Client: My target is FabG, the 3-oxoacyl-[acyl-carrier-protein] reductase of a Moraxellaceae bacterium, possibly just one domain: MTKSMAREMARKNILVNAIAPGFIQTEMTDILPEEVKLEMLKNIPLQRFGSPNDIADAVEFLISDKASYITGQVLSVNGGFYM

The starting binder is a 126-residue nanobody: QVQLVESGGGLVQPGGSLRLSCAASGSISDNSYLGWYRQAPGKQRELVAHISSAGRTVYADSVKGRFTISRDNAKNTVYLQMNSLKPEDTAVYYCNEIVYDSSDGKVVVIRDDDSWGQGTQVTVSS

Here is the predicted structure of the unmutated complex.
Amino acid sequence: MTKSMAREMARKNILVNAIAPGFIQTEMTDILPEEVKLEMLKNIPLQRFGSPNDIADAVEFLISDKASYITGQVLSVNGGFYM
Amino acid sequence: QVQLVESGGGLVQPGGSLRLSCAASGSISDNSYLGWYRQAPGKQRELVAHISSAGRTVYADSVKGRFTISRDNAKNTVYLQMNSLKPEDTAVYYCNEIVYDSSDGKVVVIRDDDSWGQGTQVTVSS
Repeated sequence: MTKSMAREMARKNILVNAIAPGFIQTEMTDILPEEVKLEMLKNIPLQRFGSPNDIADAVEFLISDKASYITGQVLSVNGGFYM
Repeated sequence: QVQLVESGGGLVQPGGSLRLSCAASGSISDNSYLGWYRQAPGKQRELVAHISSAGRTVYADSVKGRFTISRDNAKNTVYLQMNSLKPEDTAVYYCNEIVYDSSDGKVVVIRDDDSWGQGTQVTVSS
């Protein structure tokens, strides 16, 4: 999806990228039992959930001048979570 | 999709202030970054400030502490308050909207690097 859209839009100088978030701490995750949270953390090398700010920071990079040659990419922002 | 029109530029002395406005012809997306950019003669366009729909702001290092970006959703308008202006702030200022979509566990970011309006000129000169 992202790669084919990026290819189509590139001729118009439109950049298309995606961010694949890992486990992000939200009000929804805060109601989970503590033992569930601890089990999820075992699979995250950074040993913490991400925050909405972690995702916003990645978006800010992708829209910055520093990302002007990046298109068709999926950026995983997941604390090292492997599937 | 949304048409954005910049205004509020002008001639100002060093140390002065200006407030730029960016008016939208339609509703500003709830899933967007609105940003101010500037281009001085002979230079590349550079980011000045962004504001997200949640109100998170990012500023270029050269304007931190002097410029403030804000949005007023009721007026479909984004503002850039520029204080303590310096000659190096002289440029044409543009605004742009970068829409992102979060669905299916991914955030898709689309940016159009060729869709810029006329901008508004800011000149800082004694």

Where is the site?

Consultant: It spans the target's strand from I14 to P21, nearby V74, a helical face from N53 to I63, and adjoining residues including N13, S64 and D65. Numbering is sequential along each chain, with no antibody scheme. Every structure and outcome here is computed, and none is measured in a lab.

Client: Is the candidate with V107M and I110M a gain, a loss or neutral for binding?

Consultant: A predicted loss. Both mutations replace branched CDR3 side chains with longer, flexible methionine. Neither this candidate nor the start has a reliable placement on the target, so contacts cannot explain it. The start remains the parent sequence, the best so far.

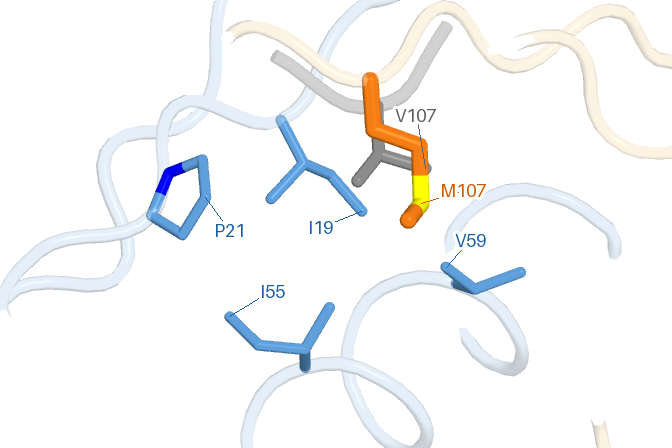
V107M is shown with the old side chain gray, the new one orange, and target I19, P21, I55 and V59 blue. These views use one predicted model apiece and draw its polar contacts as dashes; the text follows the consensus of the predictions, so the two can differ.

Client: Do R56K and D113E improve affinity?

Consultant: No, predicted affinity drops. These mutations, in CDR2 and CDR3 respectively, keep their charges but alter shape and reach. The pose is still uncertain, leaving the cause open, and neither is kept.

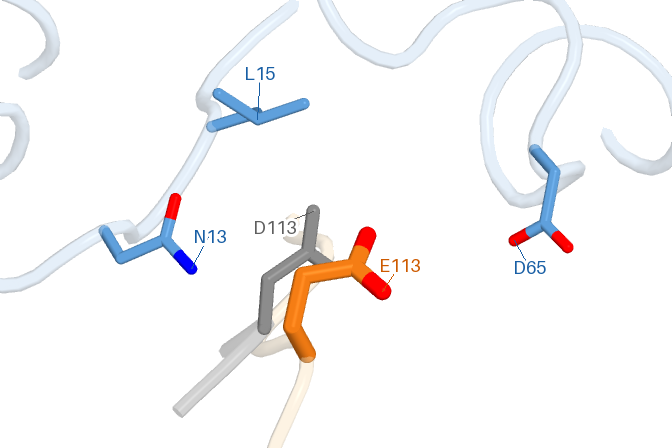
D113E is shown with target N13, L15 and D65.

Client: Is binding better after I110V and D112N, or not?

Consultant: Not better; it is modelled as about the same. CDR3 loses a methyl group and a negative charge, again without a dependable pose to interpret. The parent sequence stays.

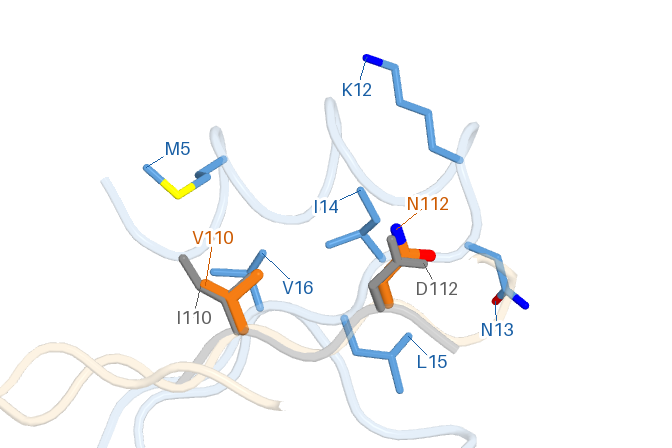
I110V and D112N appear with target M5 and K12 through V16.

Client: Do Y100I and K106Y improve complementarity at the interface?

Consultant: Yes, predicted binding improves greatly, and a credible pose emerges. In CDR3, Y106 lies against target A20 and V74, while I100 just grazes target V59. An aromatic ring plausibly suits that nonpolar patch better than charged lysine, but the two mutations' contributions cannot be separated. This candidate becomes the parent sequence.

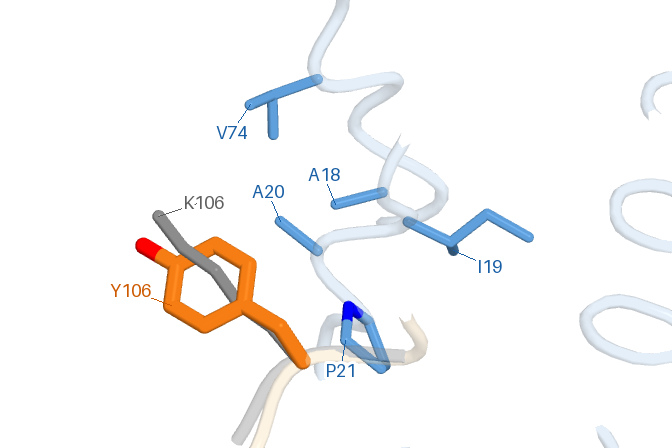
K106Y is shown with target A18 through P21 and V74.

Client: Are Y33M and Y106K harmful or helpful to the complex?

Consultant: Harmful, by prediction. In CDR1, Y33 rests on target V59, E60 and I63 and hydrogen bonds to E60; methionine holds no lasting contact. Binder K106 only skims target I19, A20 and P21, where tyrosine packs. Other contacts shift too, including loss of the hydrogen bond from binder R56 to target N53. Either missing ring could matter, and both tyrosines stay.

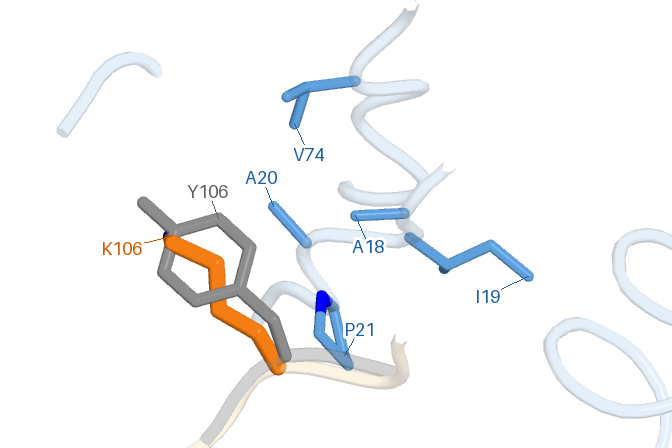
Y106K is shown with target A18 through P21 and V74.

Client: How would you label Y33N with V58E: gain, loss or neutral?

Consultant: A computed loss, so neither is kept. Binder N33 gives up tyrosine's helix contacts, and in CDR2, E58 loses valine's contact with target E60. Binder R56 also leaves target N53 and A56, though contacts form elsewhere. Asparagine may be too short, and glutamate may be repelled by target E60.

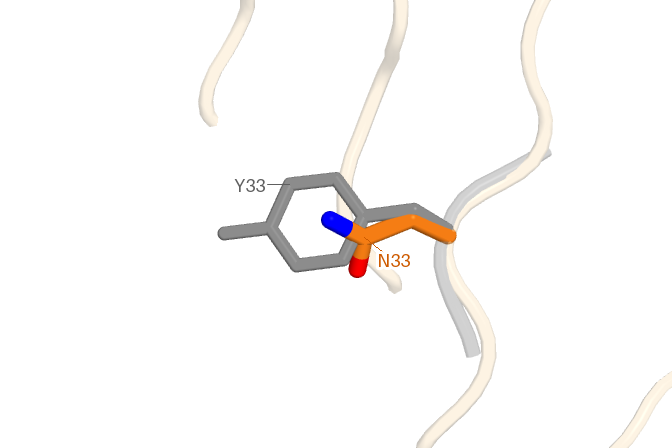
Y33N is shown with the old binder laid onto the new pose and no target residue close enough to draw.

Client: Can you tell me whether D113L improves affinity?

Consultant: Yes, expected affinity improves. This CDR3 position keeps its backbone hydrogen bond with target N13, and leucine adds packing against target N13 and L15. Binder D114 also gains a hydrogen bond to target N13. The mutation stands alone, so it earns the credit, probably because leucine covers nonpolar surface that aspartate cannot. It joins the parent sequence.

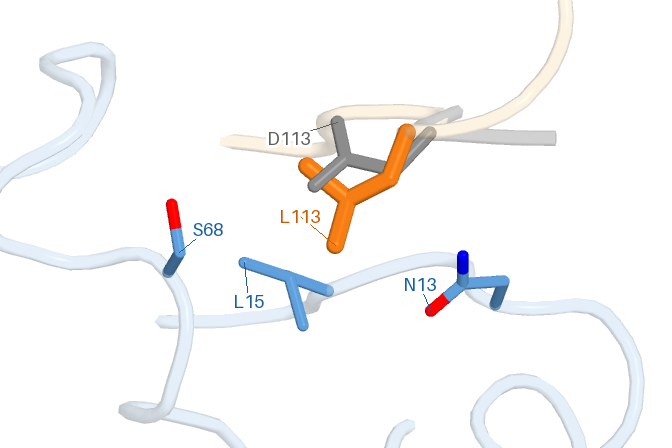
D113L is shown with target N13, L15 and S68.

Client: Is binding better after D112N alone?

Consultant: Not better; essentially unchanged in the prediction. Aspartate and the similarly shaped asparagine both rest against target I14, suggesting this contact does not need the charge. The parent sequence keeps D112.

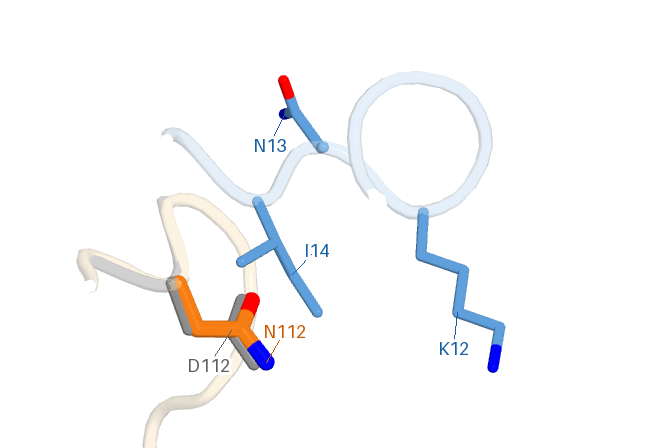
D112N is shown with target K12, N13 and I14.

Client: Does pairing Y33N with D112N improve the fit?

Consultant: No, modelled binding worsens, and the pair is dropped. Binder N112 still meets target I14, but N33 loses the ring's packing against target V59, E60 and I63. Binder H50 and R56 lose helix contacts too, while Y37 and L47 gain some. Since D112N alone is neutral in this parent sequence, Y33N is the likely cause.

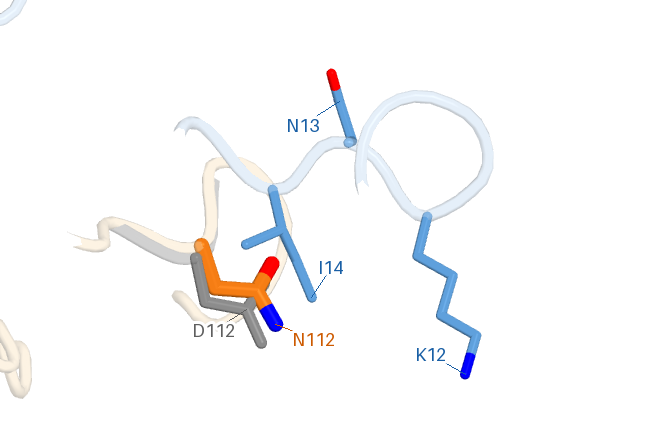
D112N appears beside target K12, N13 and I14.

Client: Is V109L harmful or helpful?

Consultant: Harmful, the prediction says. This CDR3 residue keeps its backbone bond with target N17 and its packing against target V59 and L62, and leucine also reaches I63. However, binder Y33 loses its packing against target E60. The extra bulk may disturb the neighbouring fit, so an added contact need not help. Valine stays.

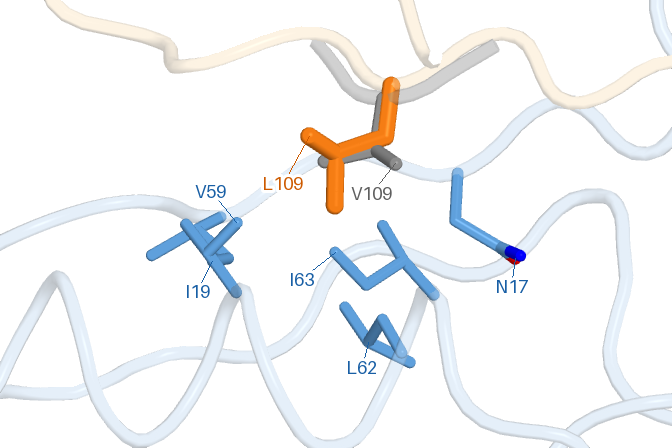
V109L is shown with target N17, I19, V59, L62 and I63.

Client: Gain, loss or neutral for S102Y with I110V?

Consultant: A predicted gain, and both CDR3 mutations enter the parent sequence. Position 102 has no persistent target contact either way, and V110 lies against target V16 as isoleucine does. Binder I100 now settles onto target V59 as binder V109 leaves it. These small shifts do not clearly explain the gain or show which mutation supplies it.

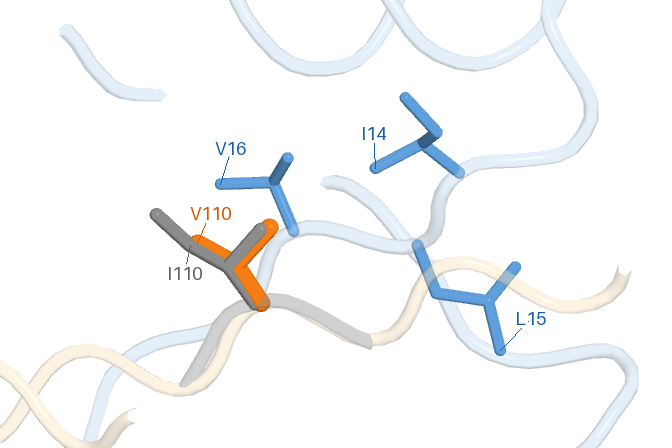
I110V is shown with target I14, L15 and V16.

Client: Do D30R and D112N raise affinity?

Consultant: No, computed affinity is steady. The charge reversal in CDR1 falls at a position that does not engage the target, and binder residue 112 keeps its contact with target I14. Neither is adopted.

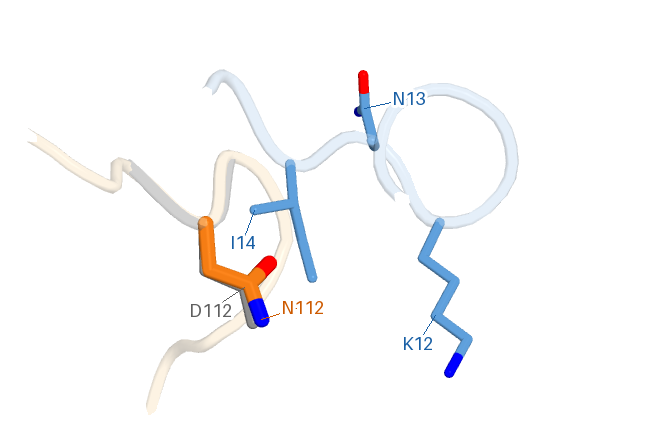
D112N is drawn with target K12, N13 and I14.

Client: Is binding better after V99P and D112N, or not?

Consultant: Not better; the prediction is about level. Neither valine nor proline at CDR3 position 99 has a stable target contact, and binder N112 still meets target I14. Proline's backbone restriction seems tolerated here, but the parent sequence stays.

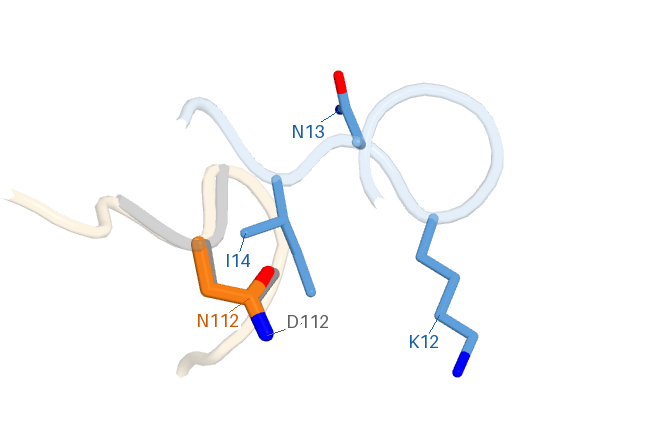
D112N is shown near target K12, N13 and I14.

Client: Does D112N by itself improve complementarity in the current parent sequence?

Consultant: No, predicted binding is about unchanged. Packing against target I14 again survives removal of the charge, and D112 remains.

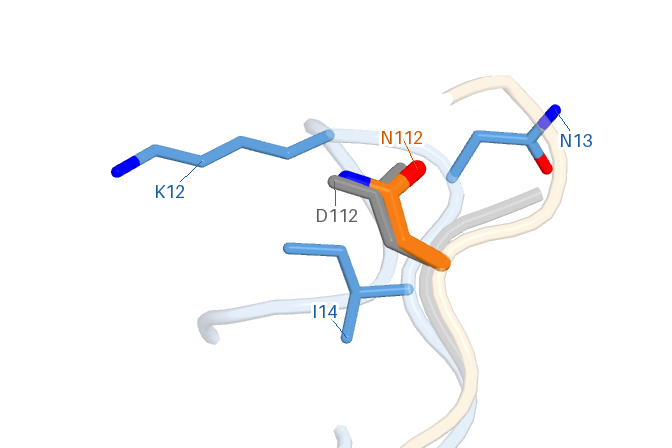
Target K12, N13 and I14 are drawn alongside D112N.

Client: Are D30R and D101Y harmful or helpful?

Consultant: Neither; roughly neutral as modelled. CDR1 position 30 and CDR3 position 101 lack lasting target contacts before and after. Binder Y106 picks up target A18 without evident benefit, and the candidate is set aside.

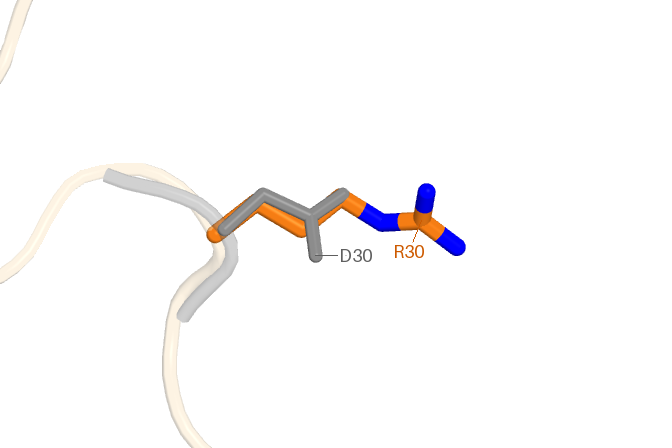
D30R is shown with no target residue near enough to draw.

Client: What is the label for R56G with V110P?

Consultant: A large predicted loss. Binder R56 hydrogen bonds to target N53, lies against A56 and forms salt bridges with D57 and E60; glycine does none of this. Binder P110 only brushes target L15 and V16, replacing valine's firmer contact with V16, and binder Y33 loses its hold on target E60. Lost charge pairing and proline distorting the CDR3 strand are both plausible causes. Neither mutation is kept.

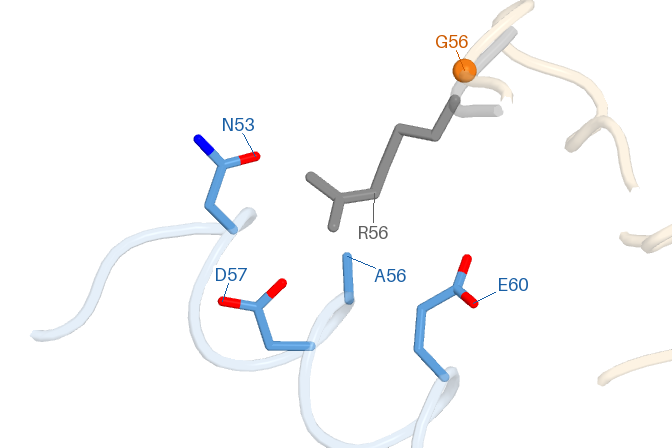
R56G is shown with target N53, A56, D57 and E60.

Client: Would R111L with L113I improve affinity?

Consultant: No, predicted affinity drops sharply, so the parent sequence stands. In CDR3, L111 keeps the backbone bond to target L15 and packing against L15 and I63. It loses arginine's salt bridge to target D65 and hydrogen bonds to the backbone of target I63 and S64. Binder I113 still holds target N13 but loses L15. The missing polar network probably matters, though isoleucine's different branching may contribute.

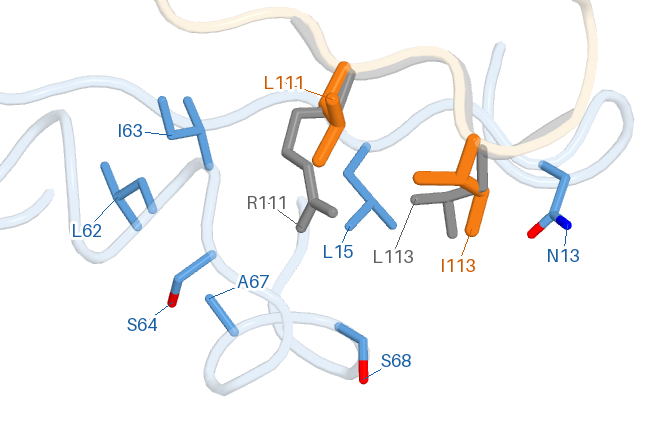
R111L and L113I appear with target residues including N13, L15, I63 and S64.

Client: Do V110L and L113S improve complementarity?

Consultant: No, modelled binding worsens greatly. Binder L110 meets target M5 instead of V16. Binder S113 merely grazes target I14, losing the backbone bond to N13 and packing against N13 and L15. Among other shifts, binder R111 loses its hydrogen bond to target I63. This end of the paired strands appears to loosen, through either mutation or both, and neither is kept.

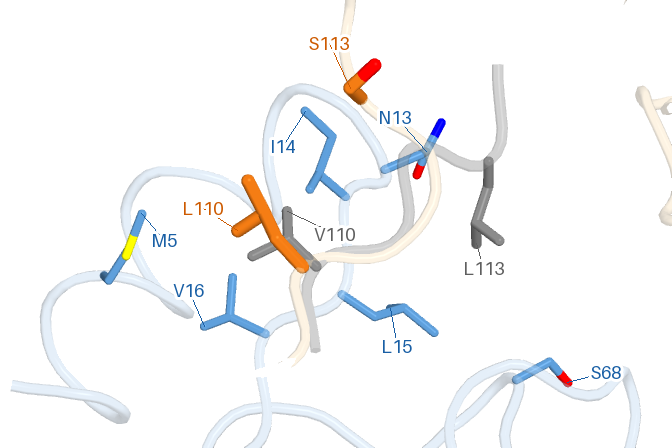
V110L and L113S appear with target M5, N13 through V16, and S68.

Client: Which candidate is best overall?

Consultant: The one carrying Y100I, S102Y, K106Y, I110V and D113L. Its predicted binding is far better than the start's, although confidence in the interface is only moderate.

Its sequence is: QVQLVESGGGLVQPGGSLRLSCAASGSISDNSYLGWYRQAPGKQRELVAHISSAGRTVYADSVKGRFTISRDNAKNTVYLQMNSLKPEDTAVYYCNEIVIDYSDGYVVVVRDLDSWGQGTQVTVSS

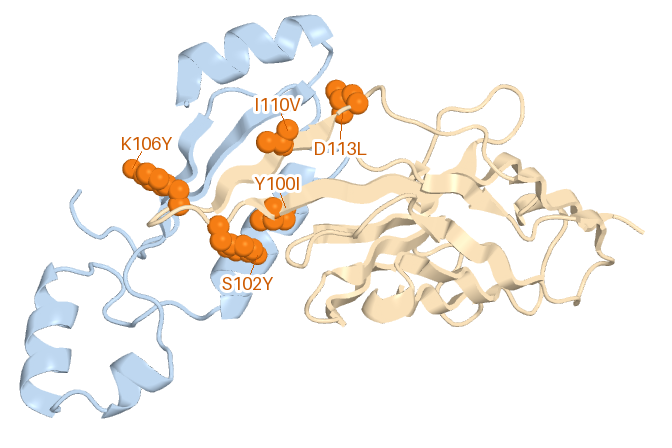
The whole final complex shows the target pale blue, the binder pale orange, and side chains that differ from the start as orange spheres.

Client: What does this target want from a binder?

Consultant: The predictions favor a CDR3 that runs alongside the target's strand, with binder V107, V109, R111 and L113 making backbone hydrogen bonds to target I19, N17, L15 and N13 respectively. Around that pairing, they favor well-sized nonpolar contacts: leucine at 113 against target L15, valine at 109 against target L62, and a compact branched residue at 110 against target V16. Tyrosine at 106 over target A20 and V74 and isoleucine at 100 against target V59 are supported as a pair.

On the helix and following loop, they favor tyrosine at binder 33, arginine at 56 facing target D57 and E60, and arginine at 111 facing target D65. Evidence for both arginines comes from double mutations.

They disfavor losing the ring at binder 33 or enlarging 109 to leucine. Proline or leucine at 110, and serine or isoleucine at 113, also look risky, though each appears only alongside another mutation. The changes tried at binder 30, 99, 101 and 112 offer no predicted benefit.